# Editing an antibody Fv against an anti-sigma factor antagonist

The site on this anti-sigma factor antagonist posed a problem of mixed chemistry. Its helices and loops displayed leucine, isoleucine, methionine and phenylalanine beside lysine, arginine and acidic residues. Burying nonpolar groups is generally favorable, whereas taking water away from a charge is costly unless a partner compensates, and an antibody covering this surface met both kinds of group.

All structures and changes in binding described here were computational predictions, not laboratory measurements.

Target sequence: MQATMQQDGSKAIIKLSGSFTFEVHREFKQVTNSALERNDITALEIDLGDVDYMDSAALGMLLLLNERSAGRKISLVNCKGTVRSVLDIANFSKIFEIH

Starting Fv: VH: QVQLVQSGAEVKKPGSSVKVSCKASGGTFNIYSIHWVRQAPGQGLEWIGRIDLLFDTTNYNQKFKGRATITADKSTSTAYMELSSLRSEDTAVYYCARDGEYSLFSLGYWGQGTLVTVSS VL: QIQLTQSPSSLSASVGDRVTITCSASSSIFELYWYQQKPGKAPKAWIYYTDYLQSGVPSRFSGSGSGTDYTLTISSLQPEDFATYYCQQQSSYTWTFGGGTKVEIK

Predicted starting complex, target first:
């Protein structure tokens, strides 16, 4: 899995590609912590459009991100295929804005 | 608010089987894993296995593979662990536990435990 | 399969002491979890993802570490902290626990 971050104004855009699984939580934690430590970031956007596989550990990492965001808005974008199905089954629209 | 209530204590003979139940309430059942952990008298915690209700998969500690069977009934929010070919060293308190809300690799909520005694 | 070794296996300390418990993994792991267990009771989740306190855990508790070496620290020991503390990790869909550290108050 690859994770990249870029900033658009006060929003951090974190793009993930490949498999979003328990084996990548270190990279995910490092990238998201980097965004959360910035005072000028007030929202996060997690782009899942190039994620081809996601397991229950990925759901846990997203829940942890929400807990650590301290009220910052978190959007999950480009969610399609099996990724969208998993998010729907887990009822993540009750927690995240999903596009 | 999440509660896990386990079935009562059991006394079993060597060579028999035991099935312990774990009923969940006060939360979402079908998206978390249910784990089974045992603790022999005066000993530490030993993971037996889990069932992942979101992906319908099971994983077992290799020590118990072939003897332990973990199942769930989503309609009653109840998980089960059956241990066969019991030996005296299987005497322990058996716990069920559910994933934490934010930490799906930790055991966030625990049942009260079920004492299983294996003796002749 | 990854083994966790806790040290010490037991300790006695006075109220107000700083207490440190270690958990060493046989190979590198990503995160470590801690549980508190009092006699006759089920374990309680205490620290998750290495350094996050479970809700209701007093701020005198902290966790730290990376790679193979992890710690739980109590900055000022209180009488209600006597318990056995277990570390736990997950890798390759296998959960393993450390052997436990019993903390006794003098």
């Amino acid at each position: 899995m690859q994770a990249t971050m870029q900033q658009d104004g006060s929003k951090a855009i974190i793009k993930l590609s490949g498999s979003f699984t328990f084996e990548v939580h270190r990279e995910f934690k490092q990238v998201t912590n980097s965004a959360l430590e910035r005072n000028d970031i007030t929202a996060l956007e997690i782009d899942l459009g190039d994620v081809d596989y996601m397991d229950s550990a990925a759901l846990g990492m997203l829940l942890l991100l929400n807990e650590r965001s301290a009220g910052r808005k978190i959007s999950l974008v480009n969610c399609k295929g099996t990724v969208r199905s998993v998010l729907d089954i887990a009822n993540f629209s009750k927690i995240f804005e999903i596009h | 608010q999440v509660q896990l209530v386990q079935s009562g204590a059991e006394v079993k003979k060597p060579g028999s089987s035991v099935k312990v139940s774990c009923k969940a309430s006060g939360g979402t059942f079908n998206i978390y894993s249910i784990h089974w952990v045992r603790q022999a008298p005066g000993q530490g915690l030993e993971w037996i296995g889990r069932i992942d209700l979101l992906f319908d998969t099971t994983n077992y500690n290799q020590k118990f593979k072939g003897r332990a069977t973990i199942t769930a009934d989503k309609s009653t929010s109840t998980a089960y662990m059956e241990l066969s070919s019991l030996r005296s060293e299987d005497t322990a308190v058996y716990y069920c536990a559910r994933d934490g809300e934010y930490s799906l690799f930790s055991l966030g909520y625990w049942g009260q435990g079920t004492l299983v005694t294996v003796s002749s | 399969q990854i083994q966790l070794t806790q040290s010490p296996s037991s300790l006695s300390a006075s109220v107000g002491d700083r207490v440190t418990i270690t958990c060493s993994a046989s190979s590198s792991i990503f995160e470590l979890y801690w549980y508190q267990q009092k006699p006759g009771k089920a374990p309680k989740a205490w620290i998750y993802y290495t350094d996050y306190l479970q809700s209701g855990v007093p701020s005198r508790f902290s966790g730290s570490g990376s790679g193979t070496d992890y710690t739980l620290t109590i900055s000022s020991l209180q009488p209600e902290d006597f318990a056995t503390y277990y570390c736990q990790q997950q890798s390759s869909y296998t959960w393993t626990f450390g052997g436990g550290t019993k903390v006794e108050i003098k």

Numbering runs sequentially along each chain instead of following an antibody scheme. Binder residues are marked VH or VL, and all others belong to the target.

In the starting model, VH Phe55 lay against target Asp55, Ser56 and Val86, while VH Tyr102, Leu104 and Phe105 formed the main contacts of the CDR-H3 loop. VL Phe30 rested on target His25, and VL Glu31 formed a salt bridge with target Lys29. Each step applied an edit to the best design so far and was judged against that design.

## Step 1: VH Glu101Leu

VH Glu101Leu was predicted to strengthen binding greatly and was carried forward. The CDR-H3 glutamate had only grazed target Leu63, whereas leucine packed against it, probably sparing the cost of holding a charge beside a hydrocarbon. The pose shifted too: VH Phe55 gained target Met54 and Leu59, although VH Phe105 left target Phe22 and Ala57.

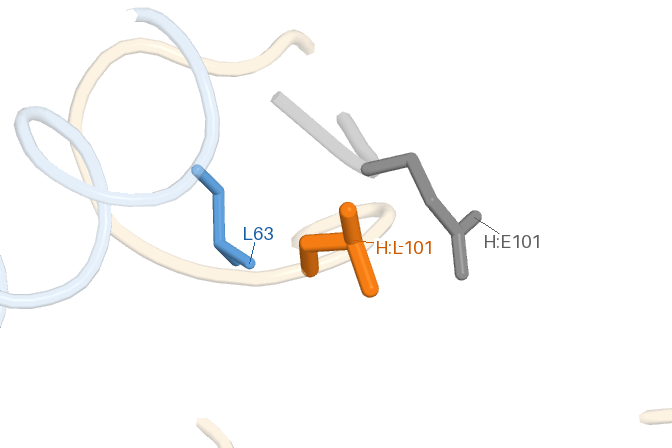
VH Glu101Leu beside target Leu63, with the old side chain in gray, the new one in orange and the target in blue. Here and below, any dashes link polar atoms that lie close in one sampled model; the text follows the consensus of the predictions, so the two can differ.

## Step 2: VL Trp95Tyr

For VL Trp95Tyr, the predicted effect was negative, so tryptophan stayed. Neither ring made a lasting target contact from this CDR-L3 position. Among the changes elsewhere, the VH Ser103 backbone lost its hydrogen bond to target Ser56. The larger ring may have supported the neighboring loops.

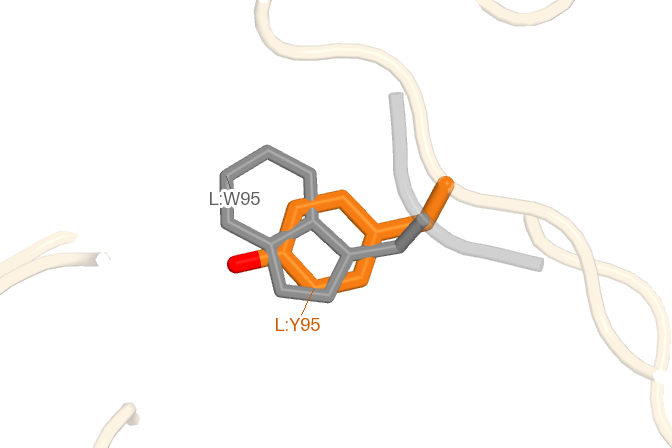
VL Trp95Tyr, with no target residue near enough to be drawn.

## Step 3: VH Gly100Ser

VH Gly100Ser was predicted to weaken binding sharply and was dropped. Neither residue engaged the target steadily, yet nearby VH Tyr102 lost target Leu59 and Phe92. Glycine permits backbone angles that other residues resist, and CDR-H3 may have needed that freedom.

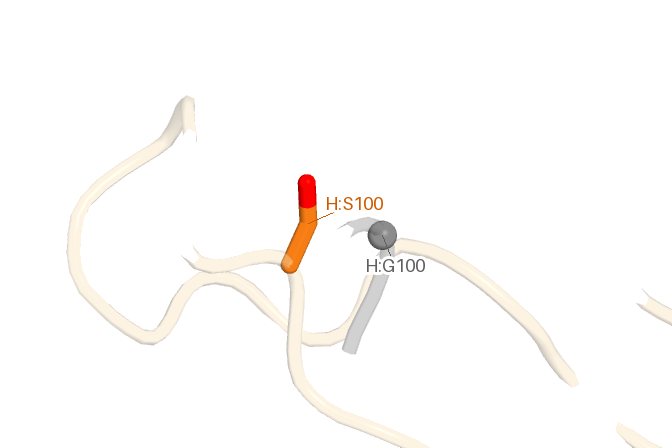
VH Gly100Ser, with no target residue within drawing distance.

## Step 4: VL Ser91Val

VL Ser91Val had a strongly negative predicted effect, and serine was retained. This CDR-L3 serine had rested against target Phe22. A branched valine might have crowded that ring, but the variant could not be placed reliably on the target, so the cause remained uncertain.

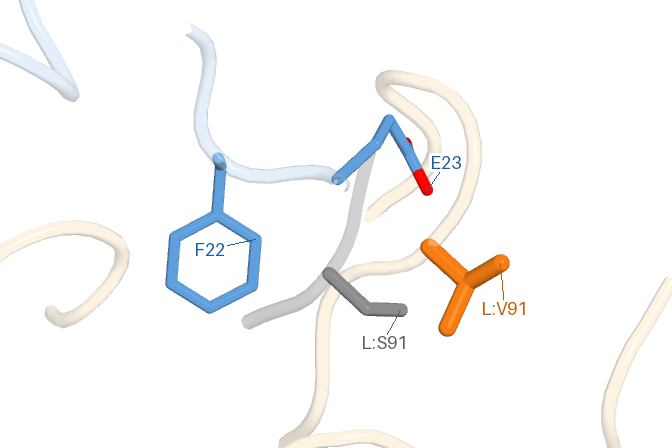
VL Ser91Val with target Phe22 and Glu23.

## Step 5: VH Tyr102Trp

Binding was predicted to weaken with VH Tyr102Trp, which was set aside. In CDR-H3, tyrosine had touched target Leu59, Leu63 and Phe92. Tryptophan lay against target Ser56 instead, and VH Ser103 lost its hydrogen bonding to that serine. The bulkier ring apparently could not fit where tyrosine had sat.

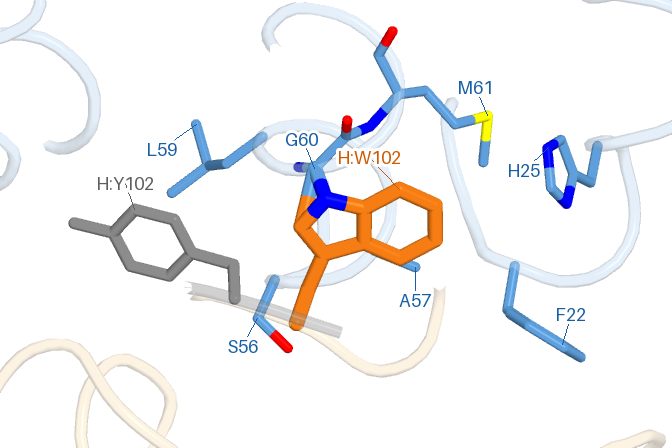
VH Tyr102Trp among target residues including Ser56, Ala57, Leu59 and Gly60.

## Step 6: VH Ile31Leu

The CDR-H1 edit VH Ile31Leu was predicted to weaken binding substantially and was rejected. Its contact moved from target Ile89 to Ala90, while VH Phe55 and VH Tyr102 both lost target Leu59. Because these isomers differ only in branching, side-chain shape probably mattered more than hydrophobicity.

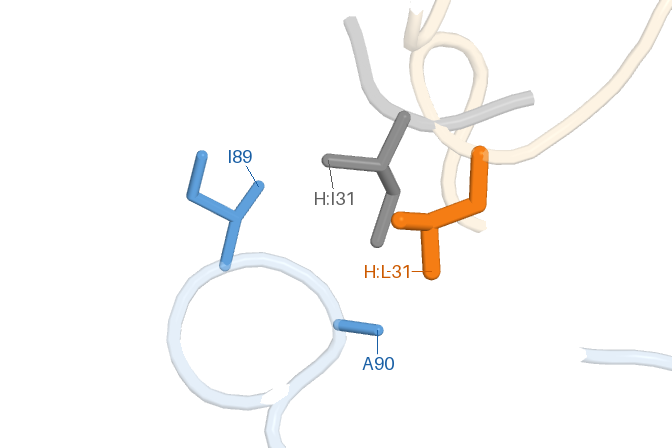
VH Ile31Leu beside target Ile89 and Ala90.

## Step 7: VH Leu104Ile

The predicted effect of VH Leu104Ile was large and negative, so leucine remained. From CDR-H3, it had reached target Phe22, His25, Met61 and Leu64, whereas isoleucine met only Gly60 and Met61. Branching closer to the backbone may have spoiled the fit and disturbed the loop, since VH Tyr102 also lost target Leu59 and Leu63.

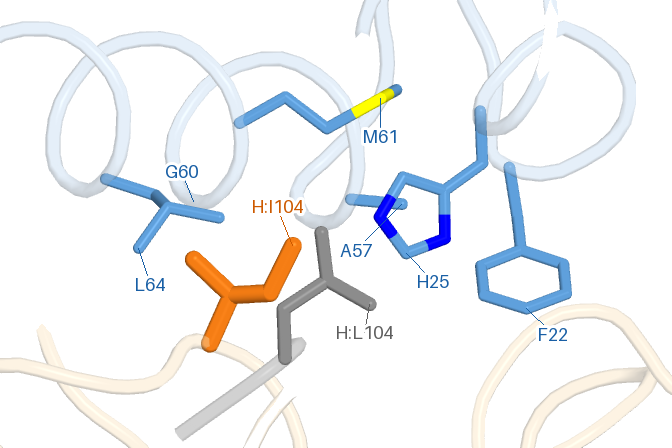
VH Leu104Ile with target Phe22, His25, Ala57, Gly60, Met61 and Leu64.

## Step 8: VH Phe55Arg

VH Phe55Arg was predicted to weaken binding severely and was discarded. The CDR-H2 phenylalanine had covered target Met54, Asp55, Ser56, Leu59 and Val86. The arginine variant gave no dependable model of the complex. A charge was presumably ill suited to this largely nonpolar patch, even with an aspartate nearby.

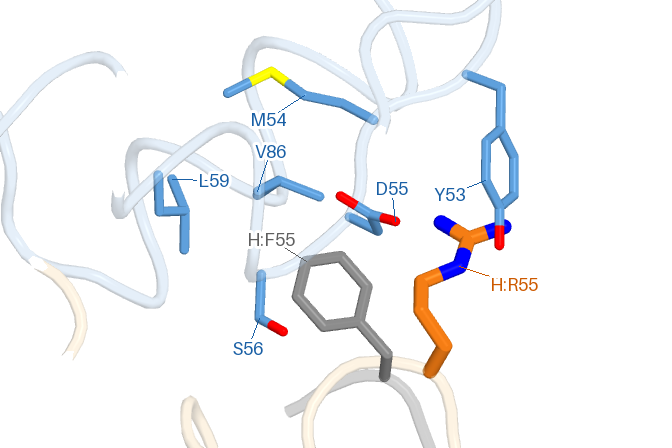
VH Phe55Arg with target Tyr53, Met54, Asp55, Ser56, Leu59 and Val86.

## Step 9: VL Asp51Ser

In CDR-L2, VL Asp51Ser had a negative predicted effect and was not kept. Neither side chain touched the target consistently. Some distant contacts changed, including the loss of target Leu59 by VH Phe55 and VH Tyr102, but no local interaction explained the result.

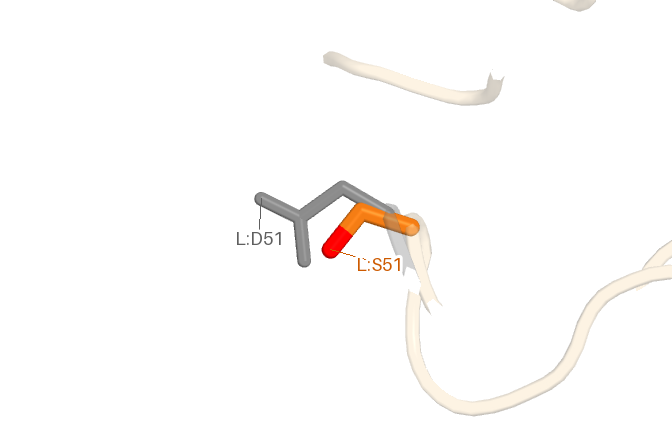
VL Asp51Ser, with no target residue close enough to show.

## Step 10: VL Gln90Tyr

With VL Gln90Tyr, binding was predicted to weaken markedly, and glutamine stayed. This CDR-L3 residue had only brushed target Phe22. The variant's position on the target was uncertain, leaving a lack of room for the ring as one possible explanation.

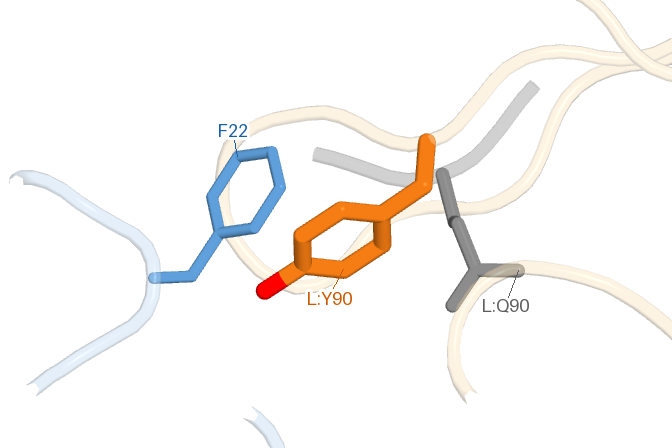
VL Gln90Tyr near target Phe22.

## Step 11: VL Glu31His

VL Glu31His was predicted to weaken binding greatly and was dropped. The CDR-L1 glutamate had lain against target His25 and paired with Lys29, while the variant had no reliable binding geometry. Histidine is mostly uncharged at neutral pH and probably could not replace the salt bridge.

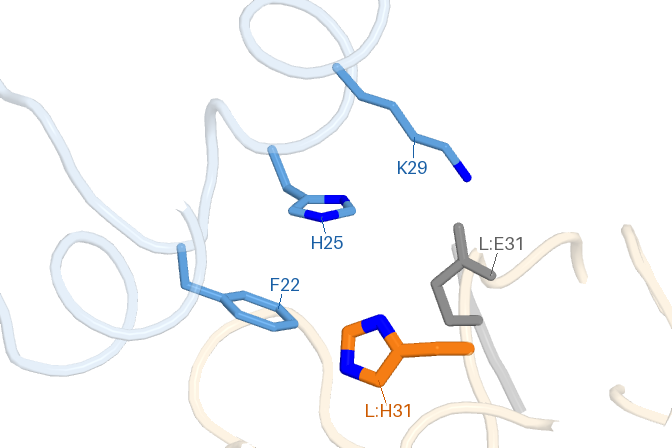
VL Glu31His with target Phe22, His25 and Lys29.

## Step 12: VL Phe30Tyr

For VL Phe30Tyr, the predicted effect was strongly negative, so CDR-L1 kept its phenylalanine. That ring had packed against target Phe22, His25 and Arg26. Tyrosine contacted Phe22, Glu23 and His25 and made a backbone hydrogen bond to Arg26. Meanwhile, VH Phe55 lost target Met54 and VH Ser103 lost its hydrogen bonding to target Ser56, suggesting that accommodating the hydroxyl carried a cost elsewhere.

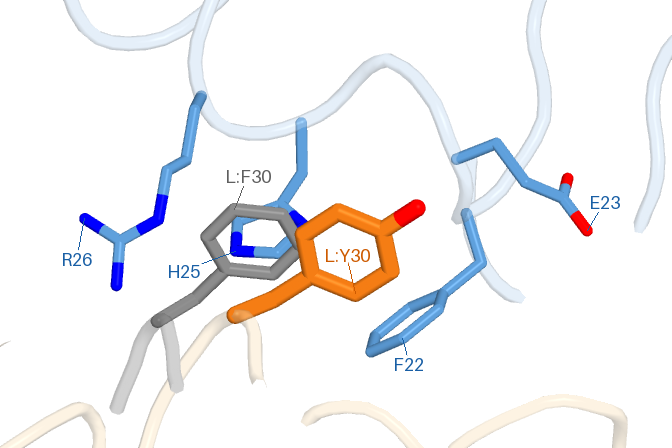
VL Phe30Tyr with target Phe22, Glu23, His25 and Arg26.

## Step 13: VH Tyr102Pro

VH Tyr102Pro was predicted to strengthen binding and joined VH Glu101Leu in the best design so far. Proline gave up tyrosine's packing against target Leu59, Leu63 and Phe92 and merely skimmed Leu63 and Glu67.

The Fv also settled into a different pose. VH Leu101 reached target Ile95, VH Ile31 gained target Ala90, and VH Asp52 took over from VH Ser103 in hydrogen bonding to target Ser56. Proline restricts the backbone, so the benefit plausibly came from a CDR-H3 shape that placed other residues better.

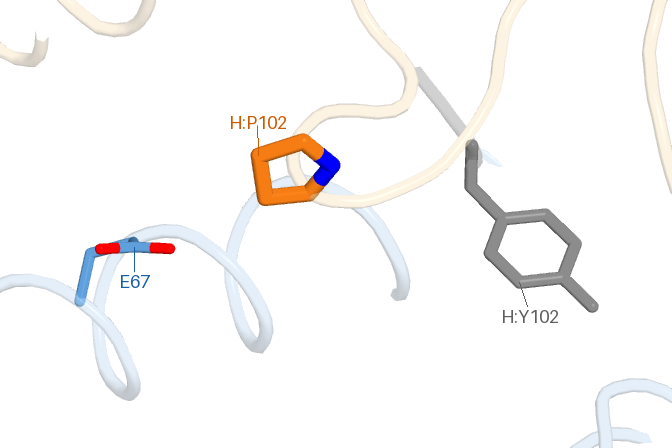
VH Tyr102Pro near target Glu67, with the old binder laid onto the new pose.

## Step 14: VH Leu101Tyr

VH Leu101Tyr left predicted binding essentially unchanged, and leucine was retained. Both side chains packed against target Leu63 and Ile95. Together with step 1, this suggested that the position needed nonpolar surface, which either an aliphatic chain or a ring could supply.

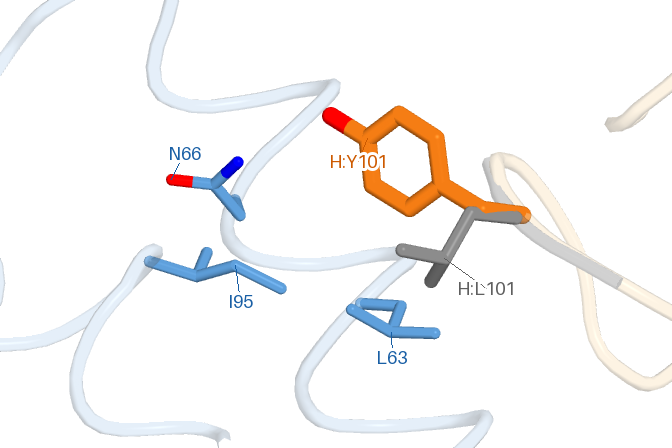
VH Leu101Tyr with target Leu63, Asn66 and Ile95.

## Step 15: VH Phe105Thr

Binding was predicted to weaken sharply with VH Phe105Thr, which was rejected. The CDR-H3 ring had covered target Ala57 and Gly60, but threonine held no stable contact. The pose moved, separating VH Leu101 from target Ile95 and VH Leu104 from target Leu59 and Leu63. Such small target residues probably left a space that threonine was too short to fill.

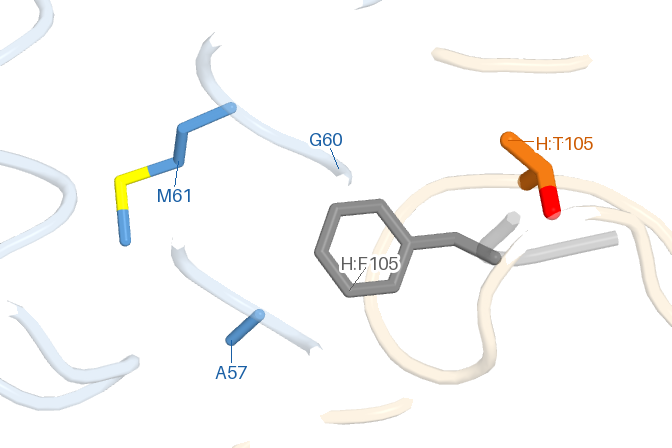
VH Phe105Thr with target Ala57, Gly60 and Met61.

## Step 16: VL Phe30Ser

VL Phe30Ser had a large negative predicted effect and was discarded. By now the phenylalanine contacted target Phe22, His25, Lys29, Met61 and Leu64, with a backbone hydrogen bond to Lys29. The serine variant could not be positioned with confidence. Its small, neutral side chain may have offered nothing to offset the lost packing.

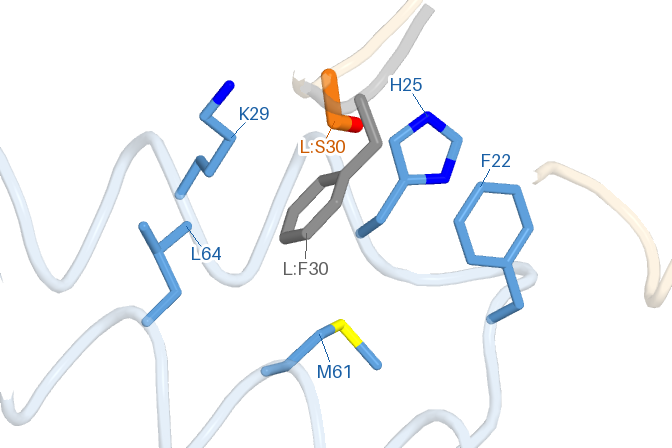
VL Phe30Ser laid onto the earlier design's pose, with target Phe22, His25, Lys29, Met61 and Leu64.

## Step 17: VL Gln90Val

The predicted effect of VL Gln90Val was about neutral, so glutamine remained. Glutamine had packed against target Phe22 in this pose. Valine made only glancing contact, but VH Phe105 gained that ring, perhaps compensating. Compact residues seemed to fit better than tyrosine, although tyrosine had been tried in an earlier design.

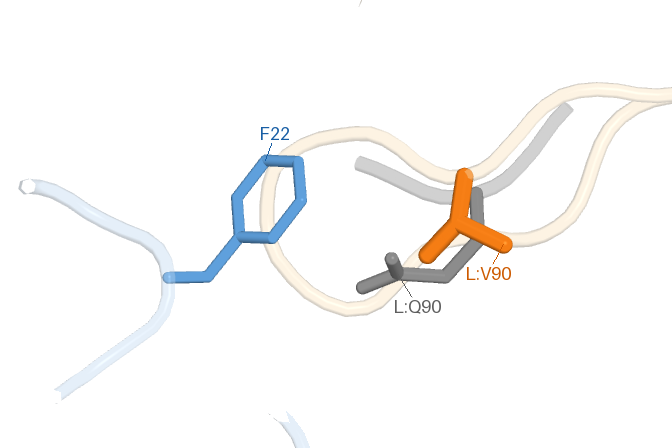
VL Gln90Val beside target Phe22.

## Step 18: VL Phe30Asp

VL Phe30Asp made little difference to predicted binding and was not adopted. Aspartate lost most of the ring's packing, but it touched and hydrogen bonded to target His25 and kept the backbone hydrogen bond to target Lys29. A carboxylate near these residues may have compensated in a way that serine could not.

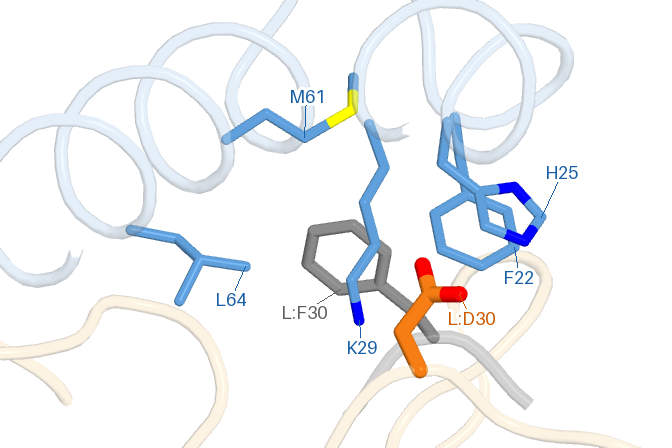
VL Phe30Asp with target Phe22, His25, Lys29, Met61 and Leu64.

## VH Glu101Leu/Tyr102Pro

The best design overall carried VH Glu101Leu/Tyr102Pro. Its interface was modelled with confidence, and it was predicted to bind far more strongly than the starting Fv.

Final Fv: VH: QVQLVQSGAEVKKPGSSVKVSCKASGGTFNIYSIHWVRQAPGQGLEWIGRIDLLFDTTNYNQKFKGRATITADKSTSTAYMELSSLRSEDTAVYYCARDGLPSLFSLGYWGQGTLVTVSS VL: QIQLTQSPSSLSASVGDRVTITCSASSSIFELYWYQQKPGKAPKAWIYYTDYLQSGVPSRFSGSGSGTDYTLTISSLQPEDFATYYCQQQSSYTWTFGGGTKVEIK

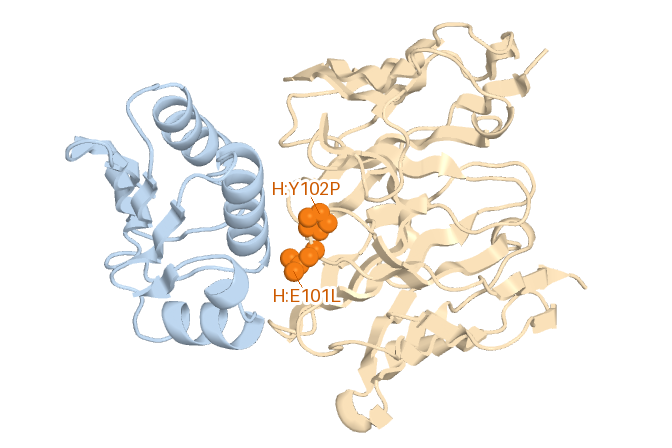
The whole final complex, with the target pale blue, the binder pale orange and the side chains of VH Glu101Leu/Tyr102Pro as orange spheres.

## What the predictions favored

On VH, the predictions favored nonpolar side chains of particular shapes: VH Ile31 against target Ile89 and Ala90, VH Phe55 against target Met54 and Val86, and VH Leu104 and VH Phe105 around target Gly60. Leucine or tyrosine served at VH 101, facing target Leu63 and Ile95. VH Gly100 and VH Pro102 were preferred despite little contact, probably for loop geometry.

VL supplied much of the polar complement. In the final model, VL Glu31 paired with target Lys29 and Arg68, and VL Asp51 with target Arg68. VL Tyr48, Tyr49, Tyr52 and Tyr93 added hydrogen bonds but were never edited. Near target Phe22, the predictions favored serine at VL 91 and glutamine or valine at VL 90. Beside target His25, VL 30 accepted phenylalanine or aspartate, but neither tyrosine nor serine.

The predictions argued against charge at VH 55 or VH 101, removal of the VL carboxylates, extra bulk at VH 102 or VL 90 and 91, and smaller residues at VH 105 or VL 95. Even exchanging leucine and isoleucine at VH 31 or VH 104 carried a large predicted cost.